A glutamate, charged among neighbours that are largely leucines, sits in the middle of a helical site on this target, a helix-turn-helix transcriptional regulator from Candidatus Saccharibacteria. The sequence shown may be just one domain of the protein. The binder is a nanobody, numbered sequentially along its chain rather than by an antibody scheme. Nothing here is measured: the structures are predictions, and every statement about binding is inferred from them.

Target sequence: MTRTAHKRSACPISYSLDLFGDKWTLLIMRDVLLFGRCYFREFARDERIASNILADRLARLESAGLLDKQRDPLQGNQYIYSPTDSSWQLLPLLVELLFWGACADPHAAVSDDYRTTIAQEKDLLKQEIMLAAKTGTFVDYYHNTMGIQG

Starting nanobody: QVQLQESGGGLVQPGGSLRLSCAASGDTGKIVSMGWYRQAPGHQRELVAVKFALLFILYTESVKGRFTISRDNARKMVYLQMNSLKPEDTAVYYCNAGSLSFRGGKLDVYEYWGQGTQVTVSS

Here is the predicted structure of the unmutated complex.
Amino acid sequence: MTRTAHKRSACPISYSLDLFGDKWTLLIMRDVLLFGRCYFREFARDERIASNILADRLARLESAGLLDKQRDPLQGNQYIYSPTDSSWQLLPLLVELLFWGACADPHAAVSDDYRTTIAQEKDLLKQEIMLAAKTGTFVDYYHNTMGIQG
Amino acid sequence: QVQLQESGGGLVQPGGSLRLSCAASGDTGKIVSMGWYRQAPGHQRELVAVKFALLFILYTESVKGRFTISRDNARKMVYLQMNSLKPEDTAVYYCNAGSLSFRGGKLDVYEYWGQGTQVTVSS
Repeated sequence: MTRTAHKRSACPISYSLDLFGDKWTLLIMRDVLLFGRCYFREFARDERIASNILADRLARLESAGLLDKQRDPLQGNQYIYSPTDSSWQLLPLLVELLFWGACADPHAAVSDDYRTTIAQEKDLLKQEIMLAAKTGTFVDYYHNTMGIQG
Repeated sequence: QVQLQESGGGLVQPGGSLRLSCAASGDTGKIVSMGWYRQAPGHQRELVAVKFALLFILYTESVKGRFTISRDNARKMVYLQMNSLKPEDTAVYYCNAGSLSFRGGKLDVYEYWGQGTQVTVSS
């Protein structure tokens, strides 16, 4: 059930939760912005999301201006989902969420060196991750420095 | 602006070694990554190695175990130690630096390039 953010409260966080307040929507944005994924079949694969729910979330993100949807010129029966300038504004938020989860979850598959780096060099590490995401090297960054994201 | 100057290229026999150096000058405080690309005649420029300031190093597969990138962040230098050189490593090697800006909600990447240094591996 989608709620109108302004009817529930005037809090900007409450508005954000009306779009992102489920298990899947921010993970779709992670797939797009960090992992460079662009096809329906690539999104949230390990989350066991039903196809109709994934389609609904992608439509909400498109309507919110956070994804562009275009027919694949090479395979005209599928779509490519691309980030927008608005969706790149979320990248710093996703990185902070990643940092918090890596430090707060004792079972997160991250090294002690990585947690120490978050504690000591957070701003520079954030810039590195954002550069890697924007230049398409984050998958290699992730495998070499972070381990399995929990 | 950032200026990059390479040195250390040359002619070497197969199995030999070379060490490339690159100095960054200008507005270097914004540099996040430094690295090396190469371009052989008739080929596209390809990544060889990149080192971020903290943890991340990436090598193209064909040079893993033979090349080592290192960085002196205080002096804004990046180095490429190239061992066990092969004829297919012959190329112009370019120093590269990357920075980013997050202004007004827009994330921009800036890249800087050196003029290149020739590495030739032949008998």

That glutamate is the target's Glu128, and it takes hydrogen bonds from the backbone of the nanobody's CDR2 loop. The side chains of CDR2 spread from the target's Glu121 and Leu124 across to Tyr141 and Thr145. CDR3 covers Met130, Leu131 and Lys134 and reaches over to Gln89 and Pro92. Each step mutates the nanobody and is compared with the reference, meaning the best design so far, which at first is the starting sequence.

The first step, Leu55Ile in CDR2, gives a better predicted binder. Leucine here packs against the target's Tyr114 and Thr145. Isoleucine keeps both, adds Leu125 and makes a backbone hydrogen bond to Glu128. Nearby, the binder's Ile57 gains a backbone bond to the target's Asn144, while its Phe52 leaves Tyr141. Isoleucine is the same size as leucine but branches closer to the backbone, so the gain probably comes from shape and from how the loop settles. This design becomes the reference.

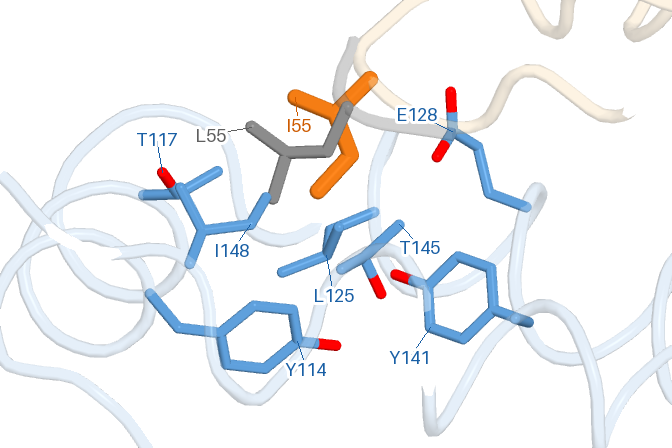
Leu55Ile near the target's Tyr114, Leu125, Glu128 and Thr145, with the old side chain in gray, the new one in orange and target residues in blue. Here and below, any dashes link polar atoms that lie close in one sampled model; a bond that most other predictions lack is treated as absent in the text.

Next door, Leu54Val makes the nanobody more likely to bind, by the model. Valine retains leucine's packing on the target's Glu121, Leu124 and Leu125 and its backbone bond to Glu128. It stops packing against Glu128, which the binder's Phe56 now does. The binder's Ile55 also loses Tyr114 and Leu125, and its Phe52 loses Ala132, so the contacts do not readily explain the improvement. A compact side chain may simply sit more comfortably against this helix. Val54 joins Ile55 in the reference.

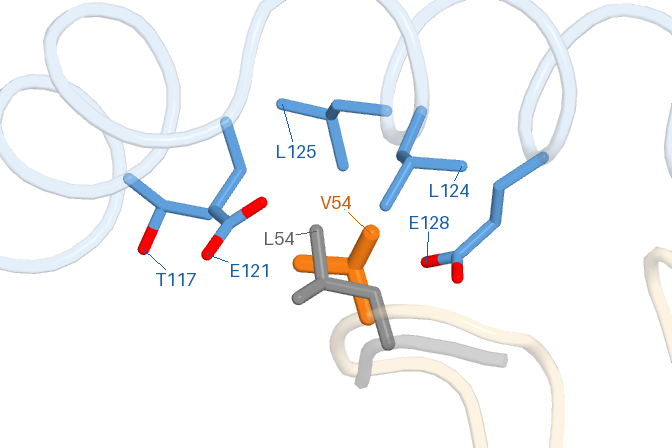
Leu54Val beside the target's Glu121, Leu124, Leu125 and Glu128.

Phe52Gly, also in CDR2, leaves predicted binding about the same. The phenylalanine ring lies on the target's Glu128 and Leu131, whereas glycine only grazes Glu128. In exchange, the binder's Ala53 picks up Leu124 and its Ile55 recovers Tyr114 and Leu125, which may offset the loss. A large side chain can evidently be in the interface without being essential to it. The reference keeps Phe52.

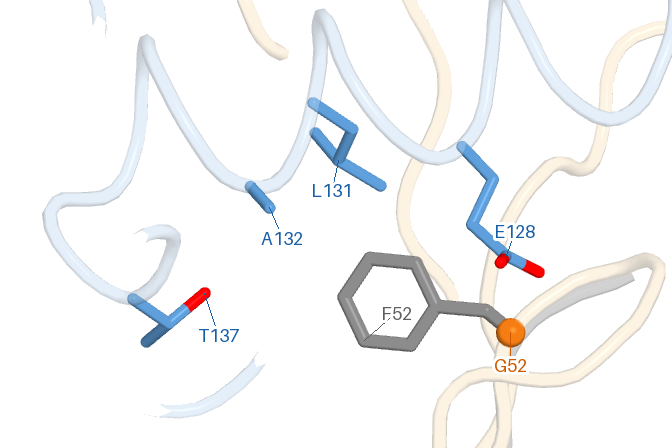
Phe52Gly with the target's Glu128, Leu131, Ala132 and Thr137.

Phe56Val+Leu100His produces a far poorer predicted binder. In the reference, Phe56 of CDR2 packs on the target's Glu128, Thr137, Asp140, Tyr141 and Thr145, and Leu100 of CDR3 rests on Gln127, Met130 and Leu131. The mutant cannot be placed on the target with confidence, so there are no new contacts to read. One mutation shrinks a broad ring and the other puts a polar group on a greasy patch, but this step cannot apportion the damage. Neither is kept.

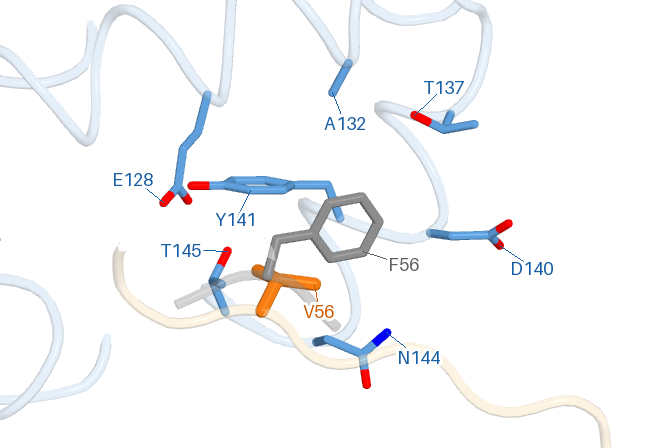
The Phe56Val mutation of this pair, near the target's Thr137, Asp140, Tyr141 and Thr145.

With Val109Tyr in CDR3, the nanobody is about as likely to bind as before, by the model. Valine touches the target's Leu131, Lys134 and Thr135. Tyrosine keeps Leu131 and Thr135 but gives up Lys134, while the binder's Phe52 regains Ala132. The position seems to have room for a ring without rewarding one, and Val109 stays.

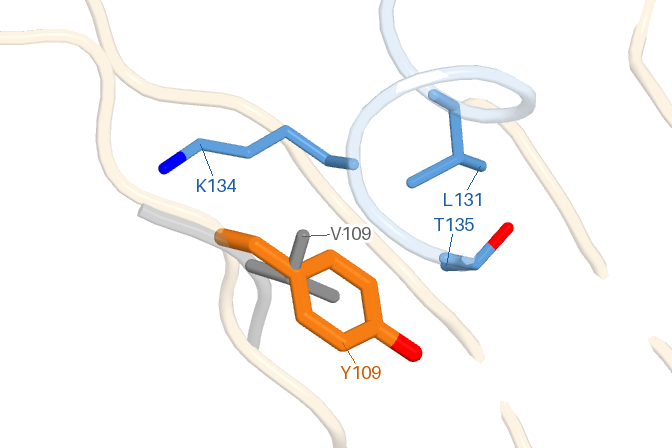
Val109Tyr next to the target's Leu131, Lys134 and Thr135.

Phe56Ser makes a much poorer predicted binder. Of the target residues that the ring covers, serine packs only on Tyr141, though it also hydrogen-bonds to Thr145. The backbone bonds from the binder's positions 53, 55 and 56 to Glu128 all disappear, and extra packing by its Val32 and Phe52 does not compensate. Since this mutation comes alone, it shows that Phe56 matters in itself. The ring probably both buries surface and helps position the loop, and it remains in the reference.

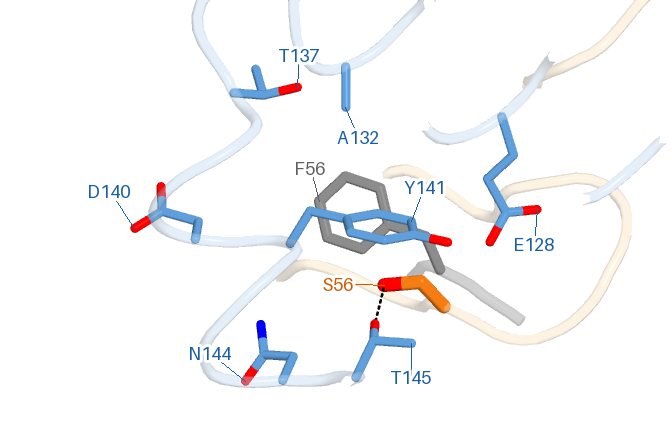
Phe56Ser among the target's Glu128, Asp140, Tyr141, Asn144 and Thr145.

After Phe56Glu, the design is far less likely to bind, by the model. Glutamate makes only glancing contact with the target's Tyr141, Asn144 and Thr145. The binder's Val54 loses Leu125, and in CDR3 its Lys106 and Leu107 lose Asp85 and Trp88. A negative charge near the target's Glu128 and Asp140 is probably unwelcome, but neutral serine also fares badly, so the missing ring is the simpler shared explanation. The mutation is dropped.

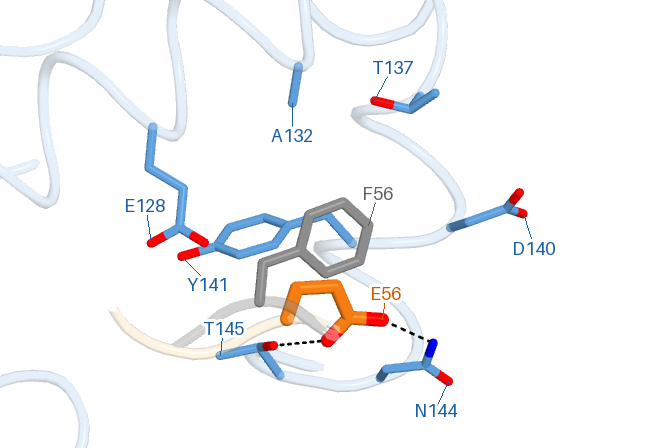
Phe56Glu with the target's Glu128, Asp140, Tyr141, Asn144 and Thr145.

Phe52Ser+Phe56Val yields a far poorer predicted binder. Ser52 hydrogen-bonds to the target's Glu128 but leaves Leu131. Val56 packs only on Tyr141, and the binder's positions 55 and 56 lose their backbone bonds to Glu128. Because position 52 tolerates glycine, suspicion falls on position 56, although valine is not tested alone there. If so, being hydrophobic is not enough, and the side chain also needs breadth. The reference is unchanged.

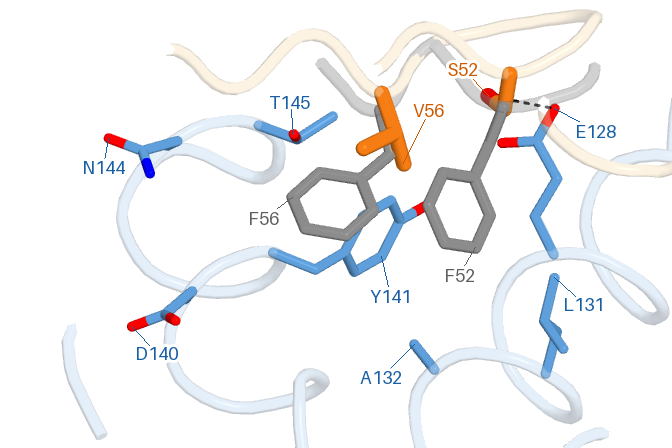
Phe52Ser+Phe56Val near the target's Glu128, Leu131, Asp140, Tyr141 and Thr145.

Val54Ile+Phe102Leu is a poorer predicted binder. Ile54 keeps the backbone bond to the target's Glu128 and the packing on Glu121 and Leu124, while trading Leu125 for Glu128. In CDR3, Phe102 rests on the target's Gln89 and Pro92, but leucine finds no lasting contact, and the binder's Lys106 comes away from Asp85. Aromatic rings stack well on proline, so losing this one is a plausible cause. Extra bulk at position 54 could also contribute. Both mutations are set aside.

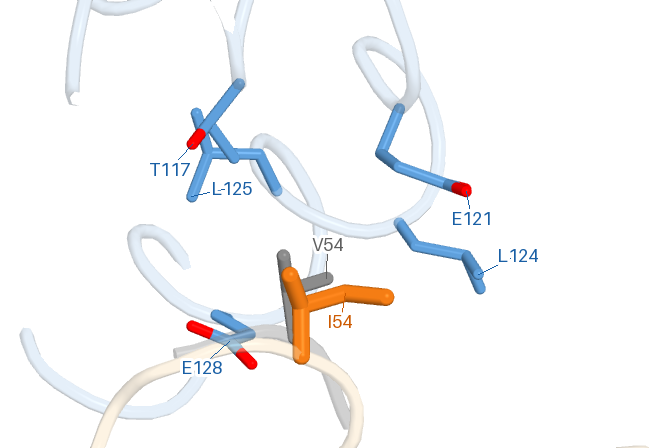
The Val54Ile mutation of this pair, beside the target's Glu121, Leu124, Leu125 and Glu128.

Ser99Gly in CDR3 makes no appreciable difference to predicted binding. Serine and glycine alike only brush the target's Leu131, so removing the side chain takes little from the interface. The reference retains Ser99.

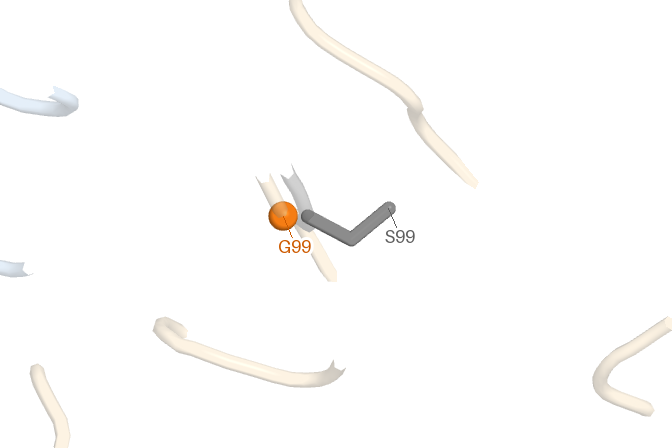
Ser99Gly, with no target residue close enough to be drawn.

One position along, Leu100Gly leaves the nanobody much less likely to bind, by the model. Leucine packs on the target's Gln127, Met130 and Leu131, and with glycine no reliable complex is predicted. The contrast with position 99 suggests that this side chain is a hydrophobic anchor, though glycine may also loosen the loop. It fits the earlier result with histidine here, without proving that histidine is at fault. Leu100 stays.

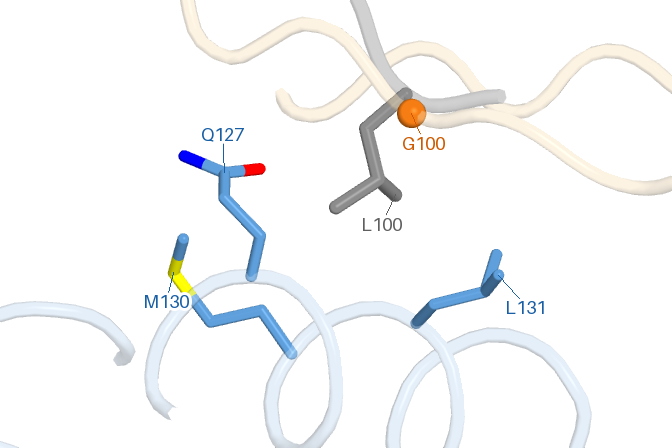
Leu100Gly against the target's Gln127, Met130 and Leu131.

Gly98Trp, near the start of CDR3, is neither a better nor a poorer predicted binder. Glycine scarcely reaches the target's Leu131, whereas tryptophan packs on it and on Thr135. Some CDR1 and CDR2 residues gain contacts too, but the binder's Phe56 loses Thr137 and its hold on Glu128, including the backbone bond. The gains and losses may cancel, and the mutation is not carried forward.

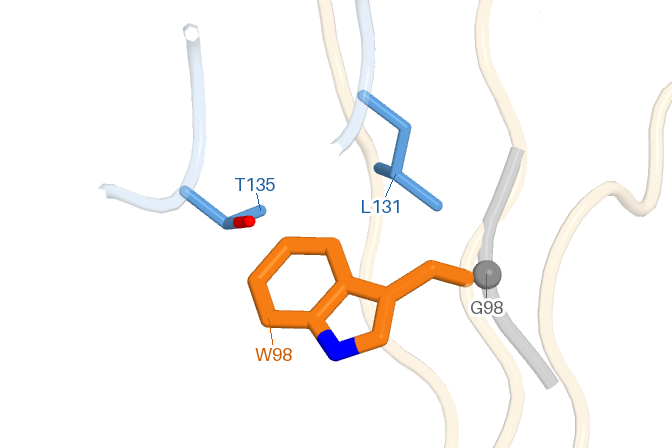
Gly98Trp beside the target's Leu131 and Thr135.

Gly98Leu+Phe102Trp gives a better predicted binder. Leu98 packs on the target's Leu131, which glycine hardly touches. Trp102 keeps phenylalanine's contacts with Gln89 and Pro92 and extends to Met130, which the binder's Leu107 now also reaches. There are losses as well: the binder's Phe56 leaves Thr137, Leu58 leaves Asp140 and Leu107 leaves Trp88. Fuller coverage of the nonpolar Met130 and Leu131 is a reasonable explanation, but neither mutation is tested alone, so they share the credit. Both enter the reference.

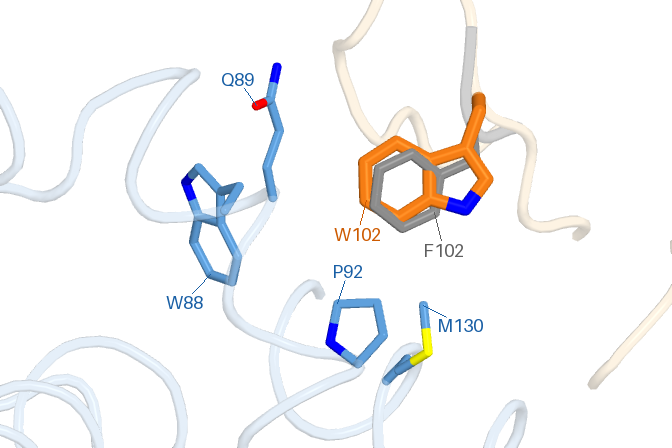
The Phe102Trp mutation of this pair, with the target's Trp88, Gln89, Pro92 and Met130.

Phe52Tyr+Leu98Gln leaves the likelihood of binding essentially level, by the model. Tyr52 keeps the ring's packing on the target's Glu128, Leu131 and Ala132 and adds a hydrogen bond to Thr137. Gln98 packs on Leu131 as leucine does. The binder's Val109 gains Thr135, while its Leu107 loses Lys134. Both positions appear to accept polar groups, unless opposite effects are cancelling, and the added hydrogen bond brings no net gain. The reference keeps Phe52 and Leu98.

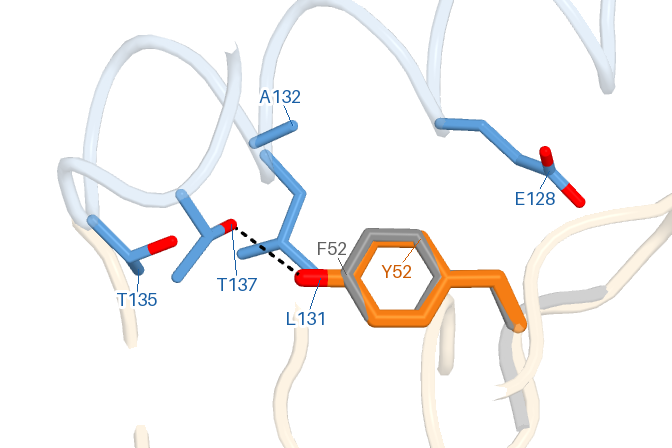
The Phe52Tyr mutation of this pair, near the target's Glu128, Leu131, Ala132 and Thr137.

Ser33Ile in CDR1 results in a far poorer predicted binder. Serine lies just within reach of the target's Leu131. Isoleucine packs against it, but the binder's Phe52 and Leu98 both lose their contact with that residue. The likely reason is crowding: a branched side chain wedged into an occupied space disturbs its neighbours, however well its chemistry matches. Ser33 is retained.

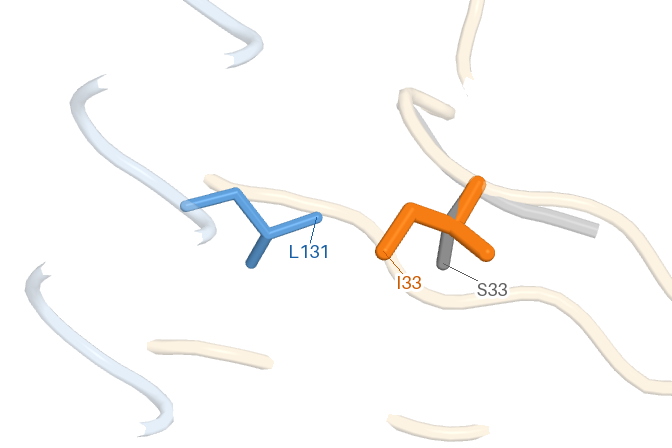
Ser33Ile next to the target's Leu131.

The best design overall is therefore Leu54Val+Leu55Ile+Gly98Leu+Phe102Trp. It is a far better predicted binder than the starting nanobody, and its interface is modelled with confidence.

Final nanobody: QVQLQESGGGLVQPGGSLRLSCAASGDTGKIVSMGWYRQAPGHQRELVAVKFAVIFILYTESVKGRFTISRDNARKMVYLQMNSLKPEDTAVYYCNALSLSWRGGKLDVYEYWGQGTQVTVSS

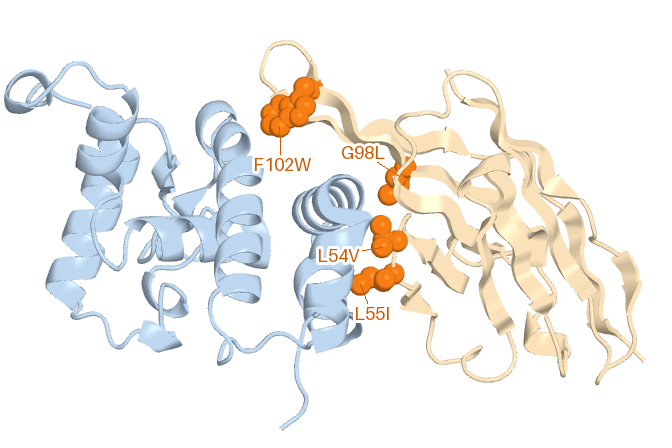
The whole final complex, with the target in pale blue, the binder in pale orange and the side chains that differ from the start as orange spheres.

The predictions favor a binder with two anchors: a broad aromatic ring at position 56 against the target's Asp140, Tyr141, Asn144 and Thr145, and a leucine at position 100 on Met130 and Leu131. In CDR2 they favor valine at 54 and isoleucine at 55, with the backbone of positions 53 to 55 hydrogen-bonded to the target's Glu128. In CDR3 they favor tryptophan at 102, spanning the target's Gln89, Pro92 and Met130, in combination with leucine at 98. The final model also has a salt bridge from the binder's Lys106 to Asp85, and backbone bonds from its Gly105 and Leu107 to Gln89 and Lys134, though no step mutates these residues.

Binder positions 52, 98, 99 and 109 look comparatively permissive. The predictions argue against small or acidic side chains at 56, against stripping the side chain from 100, against bulk at 33, and more tentatively against losing the ring at 102. On this target, a new contact seems most likely to help when it leaves the anchors and the packing around Leu131 in place.